# Mutating a minibinder against ubiquitin-related modifier 1 homolog

The binder covers a hydrophobic patch of strands, bordered by acidic residues, on ubiquitin-related modifier 1 homolog from Ceratosolen solmsi marchali. All structures and binding outcomes here are computed from modeled interfaces, not measured.

Target: MTECSDKLPLTIEFGGGVELLLYDKIKKHNISLPGDRIWTLGDLVLWLKNNMIKERCELFIQNDTVRPGILVLVNDADWELLGQTKYVLQPHDSVLFISTLHGG

Starting binder: NNEREERSKENLKRIVYLLEEKRKAVKAGDLKRLLELHKEMVELIKKIVKEEDFDAAAIAIAVLEMIREGIRELEAQ

Co-folded model of the target and the binder:
Amino acid sequence: MTECSDKLPLTIEFGGGVELLLYDKIKKHNISLPGDRIWTLGDLVLWLKNNMIKERCELFIQNDTVRPGILVLVNDADWELLGQTKYVLQPHDSVLFISTLHGG
Amino acid sequence: NNEREERSKENLKRIVYLLEEKRKAVKAGDLKRLLELHKEMVELIKKIVKEEDFDAAAIAIAVLEMIREGIRELEAQ
């Protein structure tokens, strides 16, 4: 039995310039995490830092969480109302990170 | 372009309206209204970012944080 026979499929989307920090600079990603463990939003943020962020990670992550000023939506709901980093990801969740990196 | 400028003015008017409604809801202790305003602001931010109106987006995100603070304050009571 392979250790990843169950998967946690997610859609990850970036907007407002956050995508420019990524290796591929692509806004929308369909990913599959190993489903044999529980993943929180906090776990996802660290995974993104380690696997997709190419440079200037301080513009995305601060103090082991998303930088203040970045809006995080899970299925169109603000993570602030869902428990932030403690929210437990569900299969097919859509997570959107929005910032204005050029600063308004 | 005039259409973009008019859209931006409308966006700013919506942001100001939501800020005024937030102030009233906080004063009244109306958590349900604050949660509604929060949802409306999130939808507005998504629209503004899609329109690439980054100045309005920065203002809207700042107002959203003020709405979040109001929600946290009322929930702590």

Binder helices 2 and 3 face the target's nonpolar Leu71, Leu73 and Ile98 and its acidic Asp76, Asp78 and Glu80. Each step mutates the best design so far and is compared with it.

## Lys46 to Asn, Arg72 to Met

Predicted binding of this variant shows a large loss relative to the starting design. Lys46 in helix 2 forms a salt bridge with target Asp76, and Arg72 in helix 3 with target Glu80. Both replacements are neutral, which may explain why no reliable complex emerges.

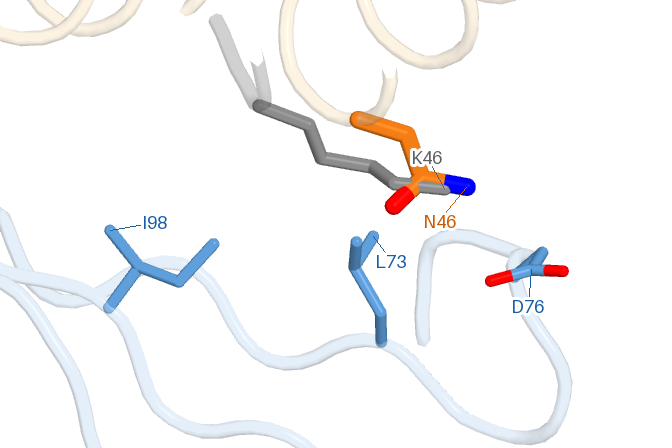
Lys46 to Asn near target Leu73 and Asp76, with the old side chain gray, the new one orange and target residues blue. Here and below, any dashes link polar atoms that lie close in one sampled model; the text counts only contacts that most of the models share.

## Leu64 to Phe, Arg68 to Tyr

The model suggests that these helix 3 mutations greatly loosen binding. Originally, Leu64 rests on target Leu71 and Arg68 pairs with target Asp78. The aromatic replacements add bulk and remove a charge, and the variant cannot be placed with confidence.

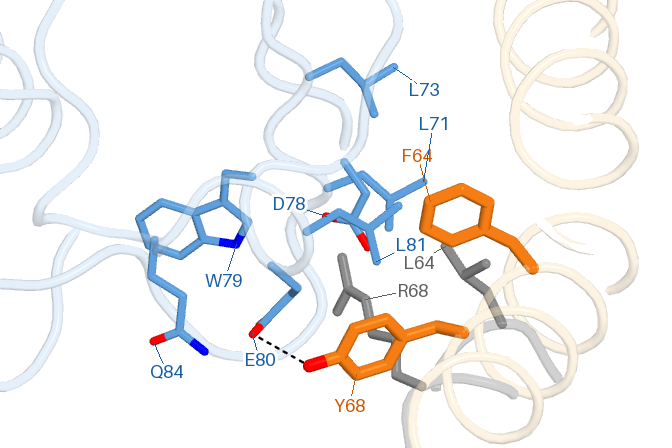
Leu64 to Phe and Arg68 to Tyr near target Leu71, Asp78 and Glu80.

## Leu35 to Asn, Leu64 to Lys

This variant is predicted to be a much weaker binder. Leu35 in helix 2 has no steady target contact, but Lys64 would bring a charge against the nonpolar target Leu71. That mismatch is only plausible, since the binding geometry is uncertain.

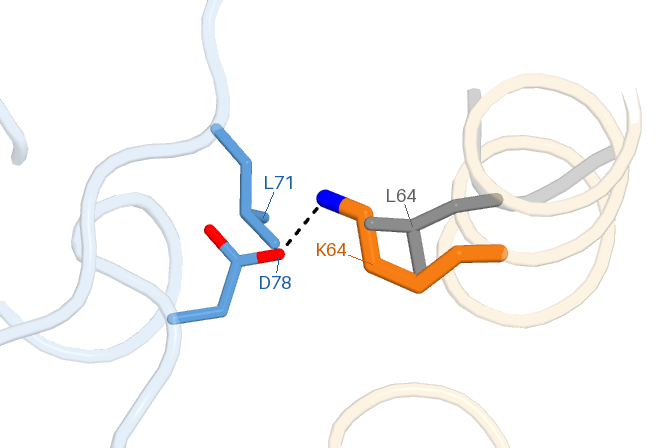
Leu64 to Lys near target Leu71 and Asp78.

## Val42 to Asn, Leu64 to Phe

Per the model, this pair probably impairs recognition. Val42 in helix 2 lies against target Leu73, a poor partner for a polar amide, and Phe64 may crowd target Leu71. No dependable pose is available to check either idea.

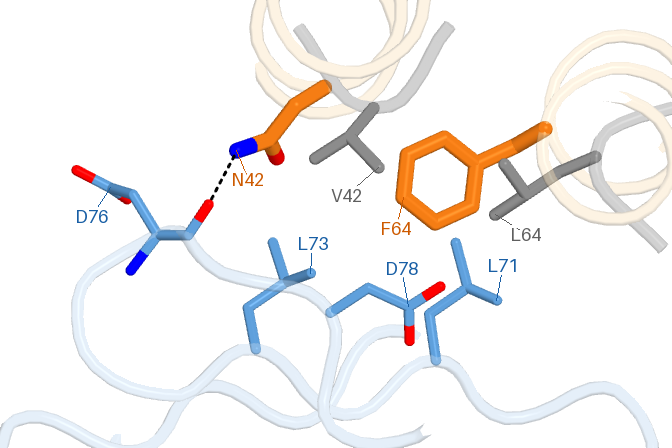
Val42 to Asn and Leu64 to Phe near target Leu71 and Leu73.

## His38 to Asn, Ile48 to Thr

With these helix 2 mutations, the complex is expected to form much more readily. Like the histidine, Asn38 hydrogen-bonds to target Asp78 and touches target Leu81. Neither Ile48 nor Thr48 steadily contacts the target, so the contacts do not explain the gain. Both mutations are carried forward.

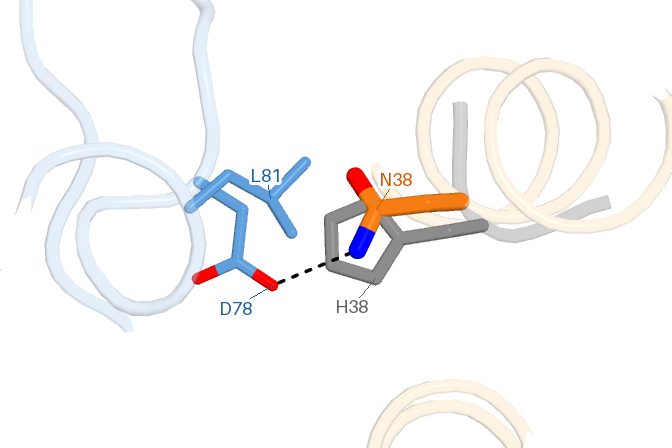
His38 to Asn near target Asp78 and Leu81.

## Glu43 to Gln, Ala58 to Pro

This sequence is predicted to bind about as tightly as the best design so far. Gln43 in helix 2 removes a negative charge near target Asp76, and Pro58 in helix 3 meets target Thr100 more fully than alanine. Both look favorable, but the pair brings no clear benefit and is not kept.

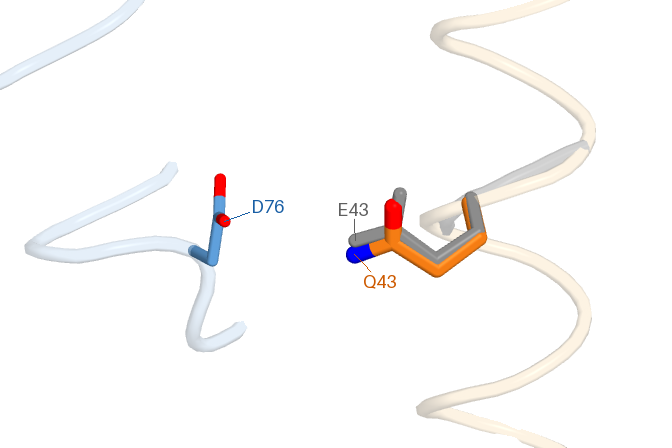
Glu43 to Gln near target Asp76.

## Lys46 to His, Arg68 to Asn

For this variant, the computed result is a large loss in binding. His46 still touches target Leu73 but loses the salt bridge to target Asp76. Asn68 reaches target Asp78 with only a hydrogen bond, which suggests that neutral polar groups are poor substitutes for these charges.

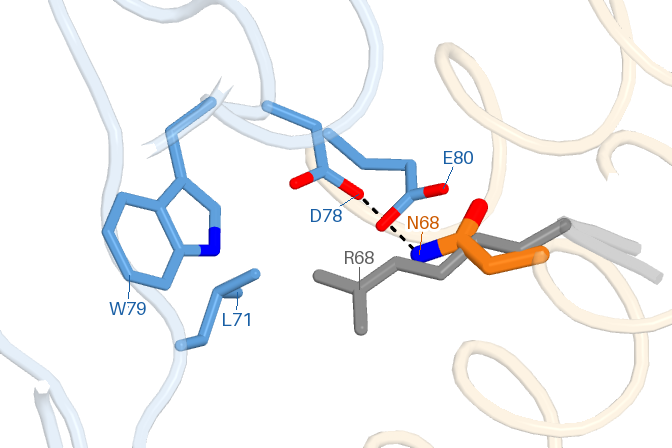
Arg68 to Asn near target Asp78 and Glu80.

## Ala58 to Pro, Ile61 to Leu

The modeled complex suggests that these helix 3 mutations tighten binding. Ile61 only grazes target Gly69 and Thr100, whereas Leu61 settles against both. Binder Ala57 gains contact with target Thr100, while binder Leu64 eases away from target Leu71. Pro58 touches the target only lightly, so leucine's fit is the likelier cause, though it is not tested alone. Both mutations are carried forward.

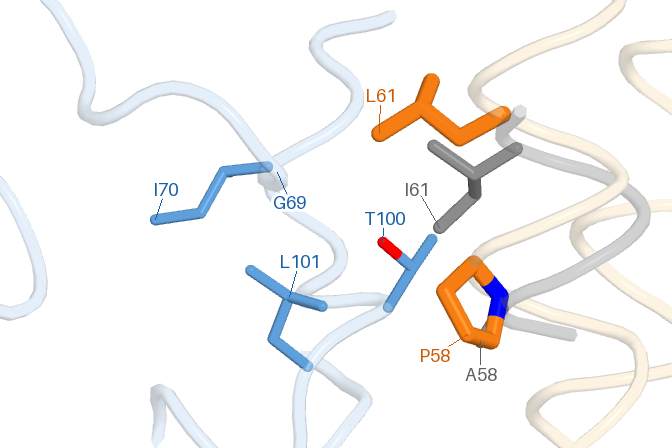
Ala58 to Pro and Ile61 to Leu near target Gly69, Thr100 and Leu101.

## Ile45 to Phe, Lys46 to Tyr

The model rates this variant a far weaker binder. Ile45 in helix 2 rests on target Leu71, and Phe45 also reaches target Ile98, Ser99 and Thr100. Tyr46 trades target Leu73 and the Asp76 salt bridge for target Leu96 and Ile98. Binder Ala57 and Leu61 lose their hold on target Thr100, so the added bulk apparently displaces useful contacts.

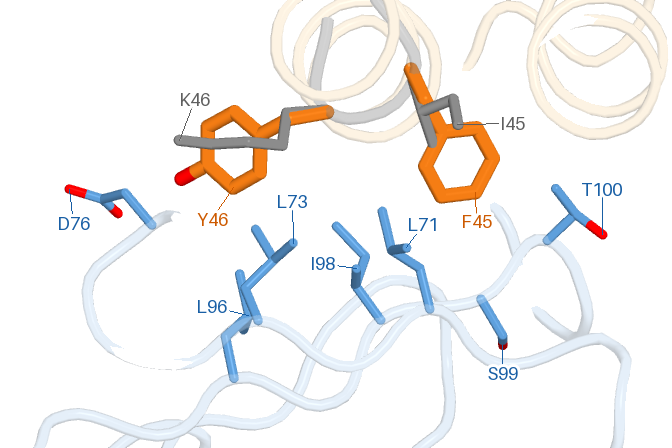
Ile45 to Phe and Lys46 to Tyr near target Leu71, Asp76, Ile98 and Thr100.

## Lys46 to Gln, Val49 to Ile

According to the model, these mutations probably weaken recognition. Ile49 in helix 2 keeps valine's contacts with target Ile98 and Thr100. Gln46 retains target Leu73 but gives up the salt bridge, a likely cost, and binder Ala57 slips off target Thr100.

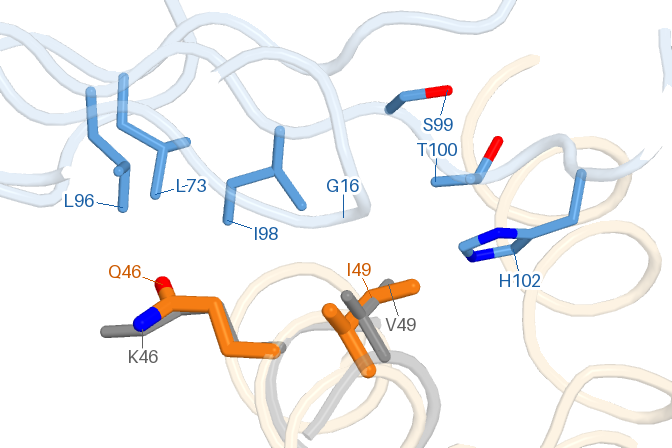
Lys46 to Gln and Val49 to Ile near target Leu73, Ile98 and Thr100.

## Ile45 to Leu, Leu61 to Glu

This complex is expected to form much less readily. Leu45 keeps target Leu71 and adds Thr100. Glu61 hydrogen-bonds to target Thr100 but leaves Gly69, and binder Ala57 loses its contact. The new bond may not repay the cost of partly burying a carboxylate.

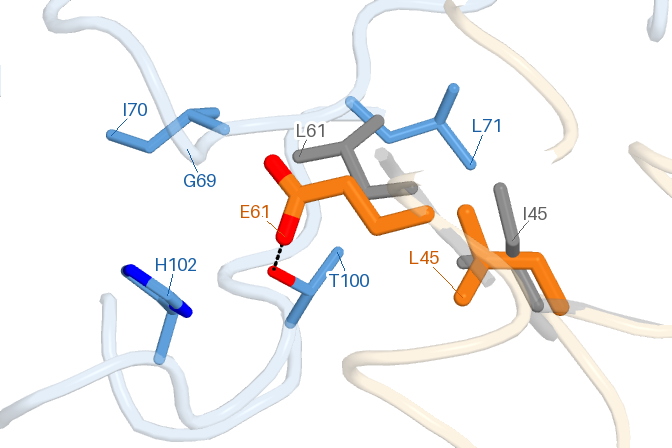
Ile45 to Leu and Leu61 to Glu near target Gly69, Leu71 and Thr100.

## Ile45 to Met, Arg68 to Tyr

The sequence with these mutations is predicted to bind far more loosely, and its placement is unreliable. Tyrosine cannot form arginine's salt bridge with target Asp78, and flexible methionine may fit target Leu71 less well than isoleucine.

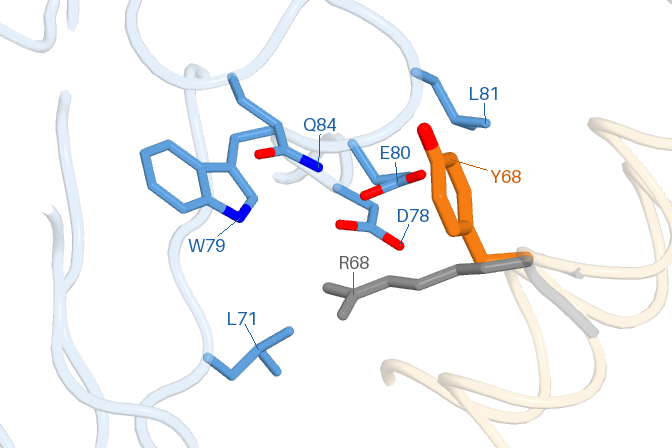
Arg68 to Tyr near target Asp78 and Glu80, with the variant laid onto the earlier design's pose.

## Asn38 to Arg, Ala57 to Asp

Computed binding shows a large loss relative to the best design so far. Arginine could complement target Asp78 but may be too long for asparagine's site. Asp57 puts a charge where a methyl group meets target Thr100. Without a trustworthy pose, both explanations remain tentative.

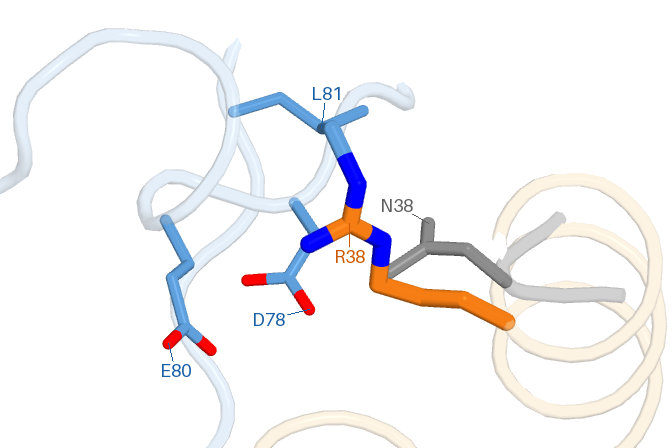
Asn38 to Arg near target Asp78, Glu80 and Leu81.

## Ala57 to Asn, Leu61 to Ile

Modeling indicates that this pair greatly loosens binding, and no convincing complex appears. Position 61 reverts to the residue that only brushed target Gly69 and Thr100, while Asn57 may be too large or polar beside that threonine.

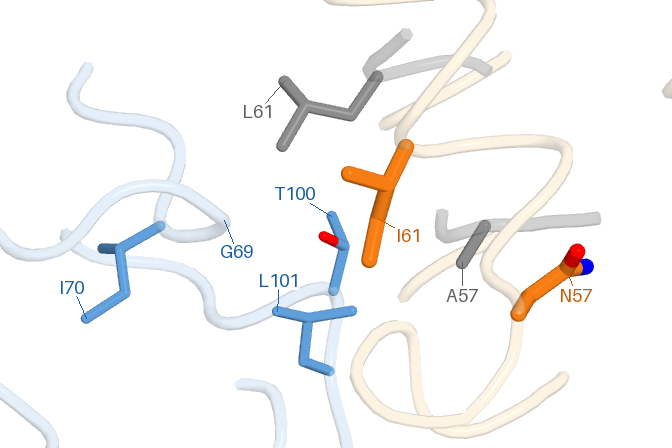
Ala57 to Asn and Leu61 to Ile near target Gly69 and Thr100, with the variant laid onto the earlier design's pose.

## Leu35 to Tyr, Lys46 to Glu

This variant is predicted to be a weaker binder. Leu35 by now touches target Leu81, as does its tyrosine replacement. Glu46 stays against target Leu73 but cannot pair with the acidic target Asp76, the more evident cost.

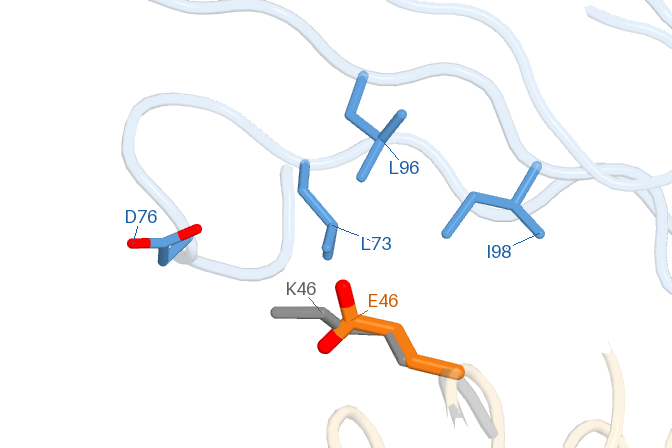
Lys46 to Glu near target Leu73 and Asp76.

## Val42 to Ile, Leu64 to His

Per the model, these mutations probably impair recognition severely. Ile42 extends from target Leu73 to Asp78, and His64 hydrogen-bonds to that aspartate, which leucine only skims. However, binder Asn38, Ala57 and Leu61 lose target Leu81, Thr100 and Gly69, respectively, suggesting that the larger side chains unseat the binder.

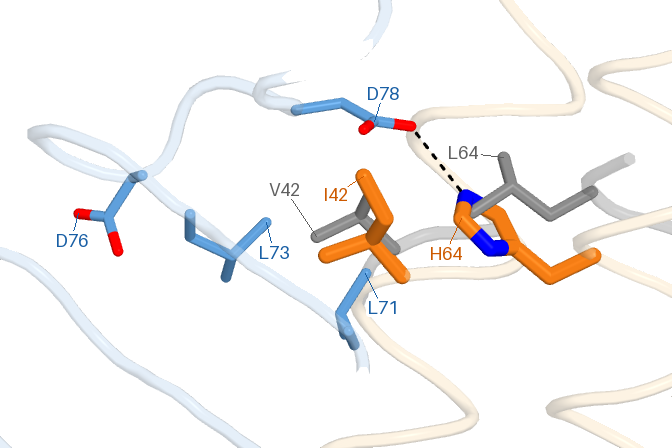
Val42 to Ile and Leu64 to His near target Leu71, Leu73 and Asp78.

## Ile45 to Val, Leu64 to Phe

With this pair, the complex is expected to form far less readily. Val45 still meets target Leu71, and Phe64 presses on target Leu71 and Asp78. Binder Ala57 leaves target Thr100 and binder Leu61 leaves target Gly69, as though the ring props helix 3 away.

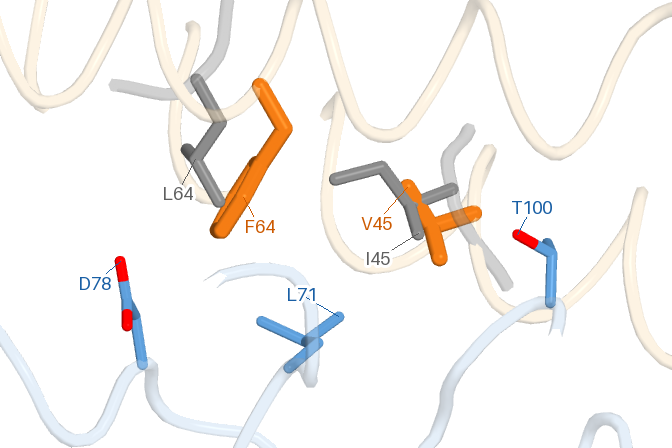
Ile45 to Val and Leu64 to Phe near target Leu71, Asp78 and Thr100.

## Leu35 to Tyr, Leu61 to Val

This sequence is predicted to bind more loosely. Tyr35 preserves the contact with target Leu81, but Val61 loses target Gly69 and scarcely reaches Thr100. Valine is probably too short here.

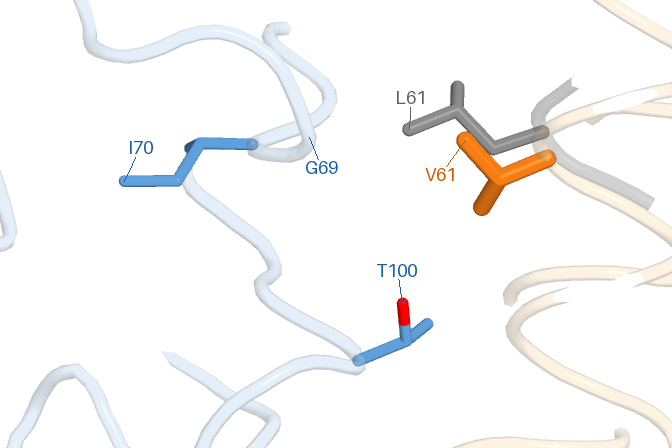
Leu61 to Val near target Gly69 and Thr100.

## The final design

The best design overall carries His38 to Asn, Ile48 to Thr, Ala58 to Pro and Ile61 to Leu. It has a confidently modeled interface and is predicted to bind far better than the start.

Final binder: NNEREERSKENLKRIVYLLEEKRKAVKAGDLKRLLELNKEMVELIKKTVKEEDFDAAPIALAVLEMIREGIRELEAQ

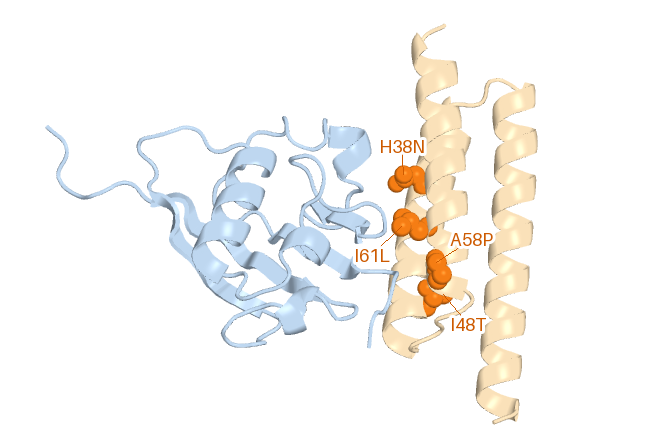
The whole final complex, with the target pale blue, the binder pale orange and side chains that differ from the start as orange spheres.

## What the target wants from a binder

Because the mutations come in pairs, individual preferences are inferences. The predictions favor positive charges along the acidic border: binder Lys46 with target Asp76, Arg68 with target Asp78, and Arg72 with target Glu80. Compact, polar Asn38 suits the hydrogen bond to target Asp78.

Over the nonpolar patch, they favor modest aliphatic side chains: binder Val42 on target Leu73, Ile45 on target Leu71, and Val49 on target Ile98. Binder Ala57 and Leu61 cover target Thr100, with the leucine also reaching target Gly69. Leucine remains preferred at binder position 64 despite its light contact.

The predictions argue against removing the binder's salt bridges, placing aromatic rings at 45 or 64, putting polar groups at 57, or making 61 shorter, β-branched or charged. Extra contacts do not appear to help when they displace existing ones.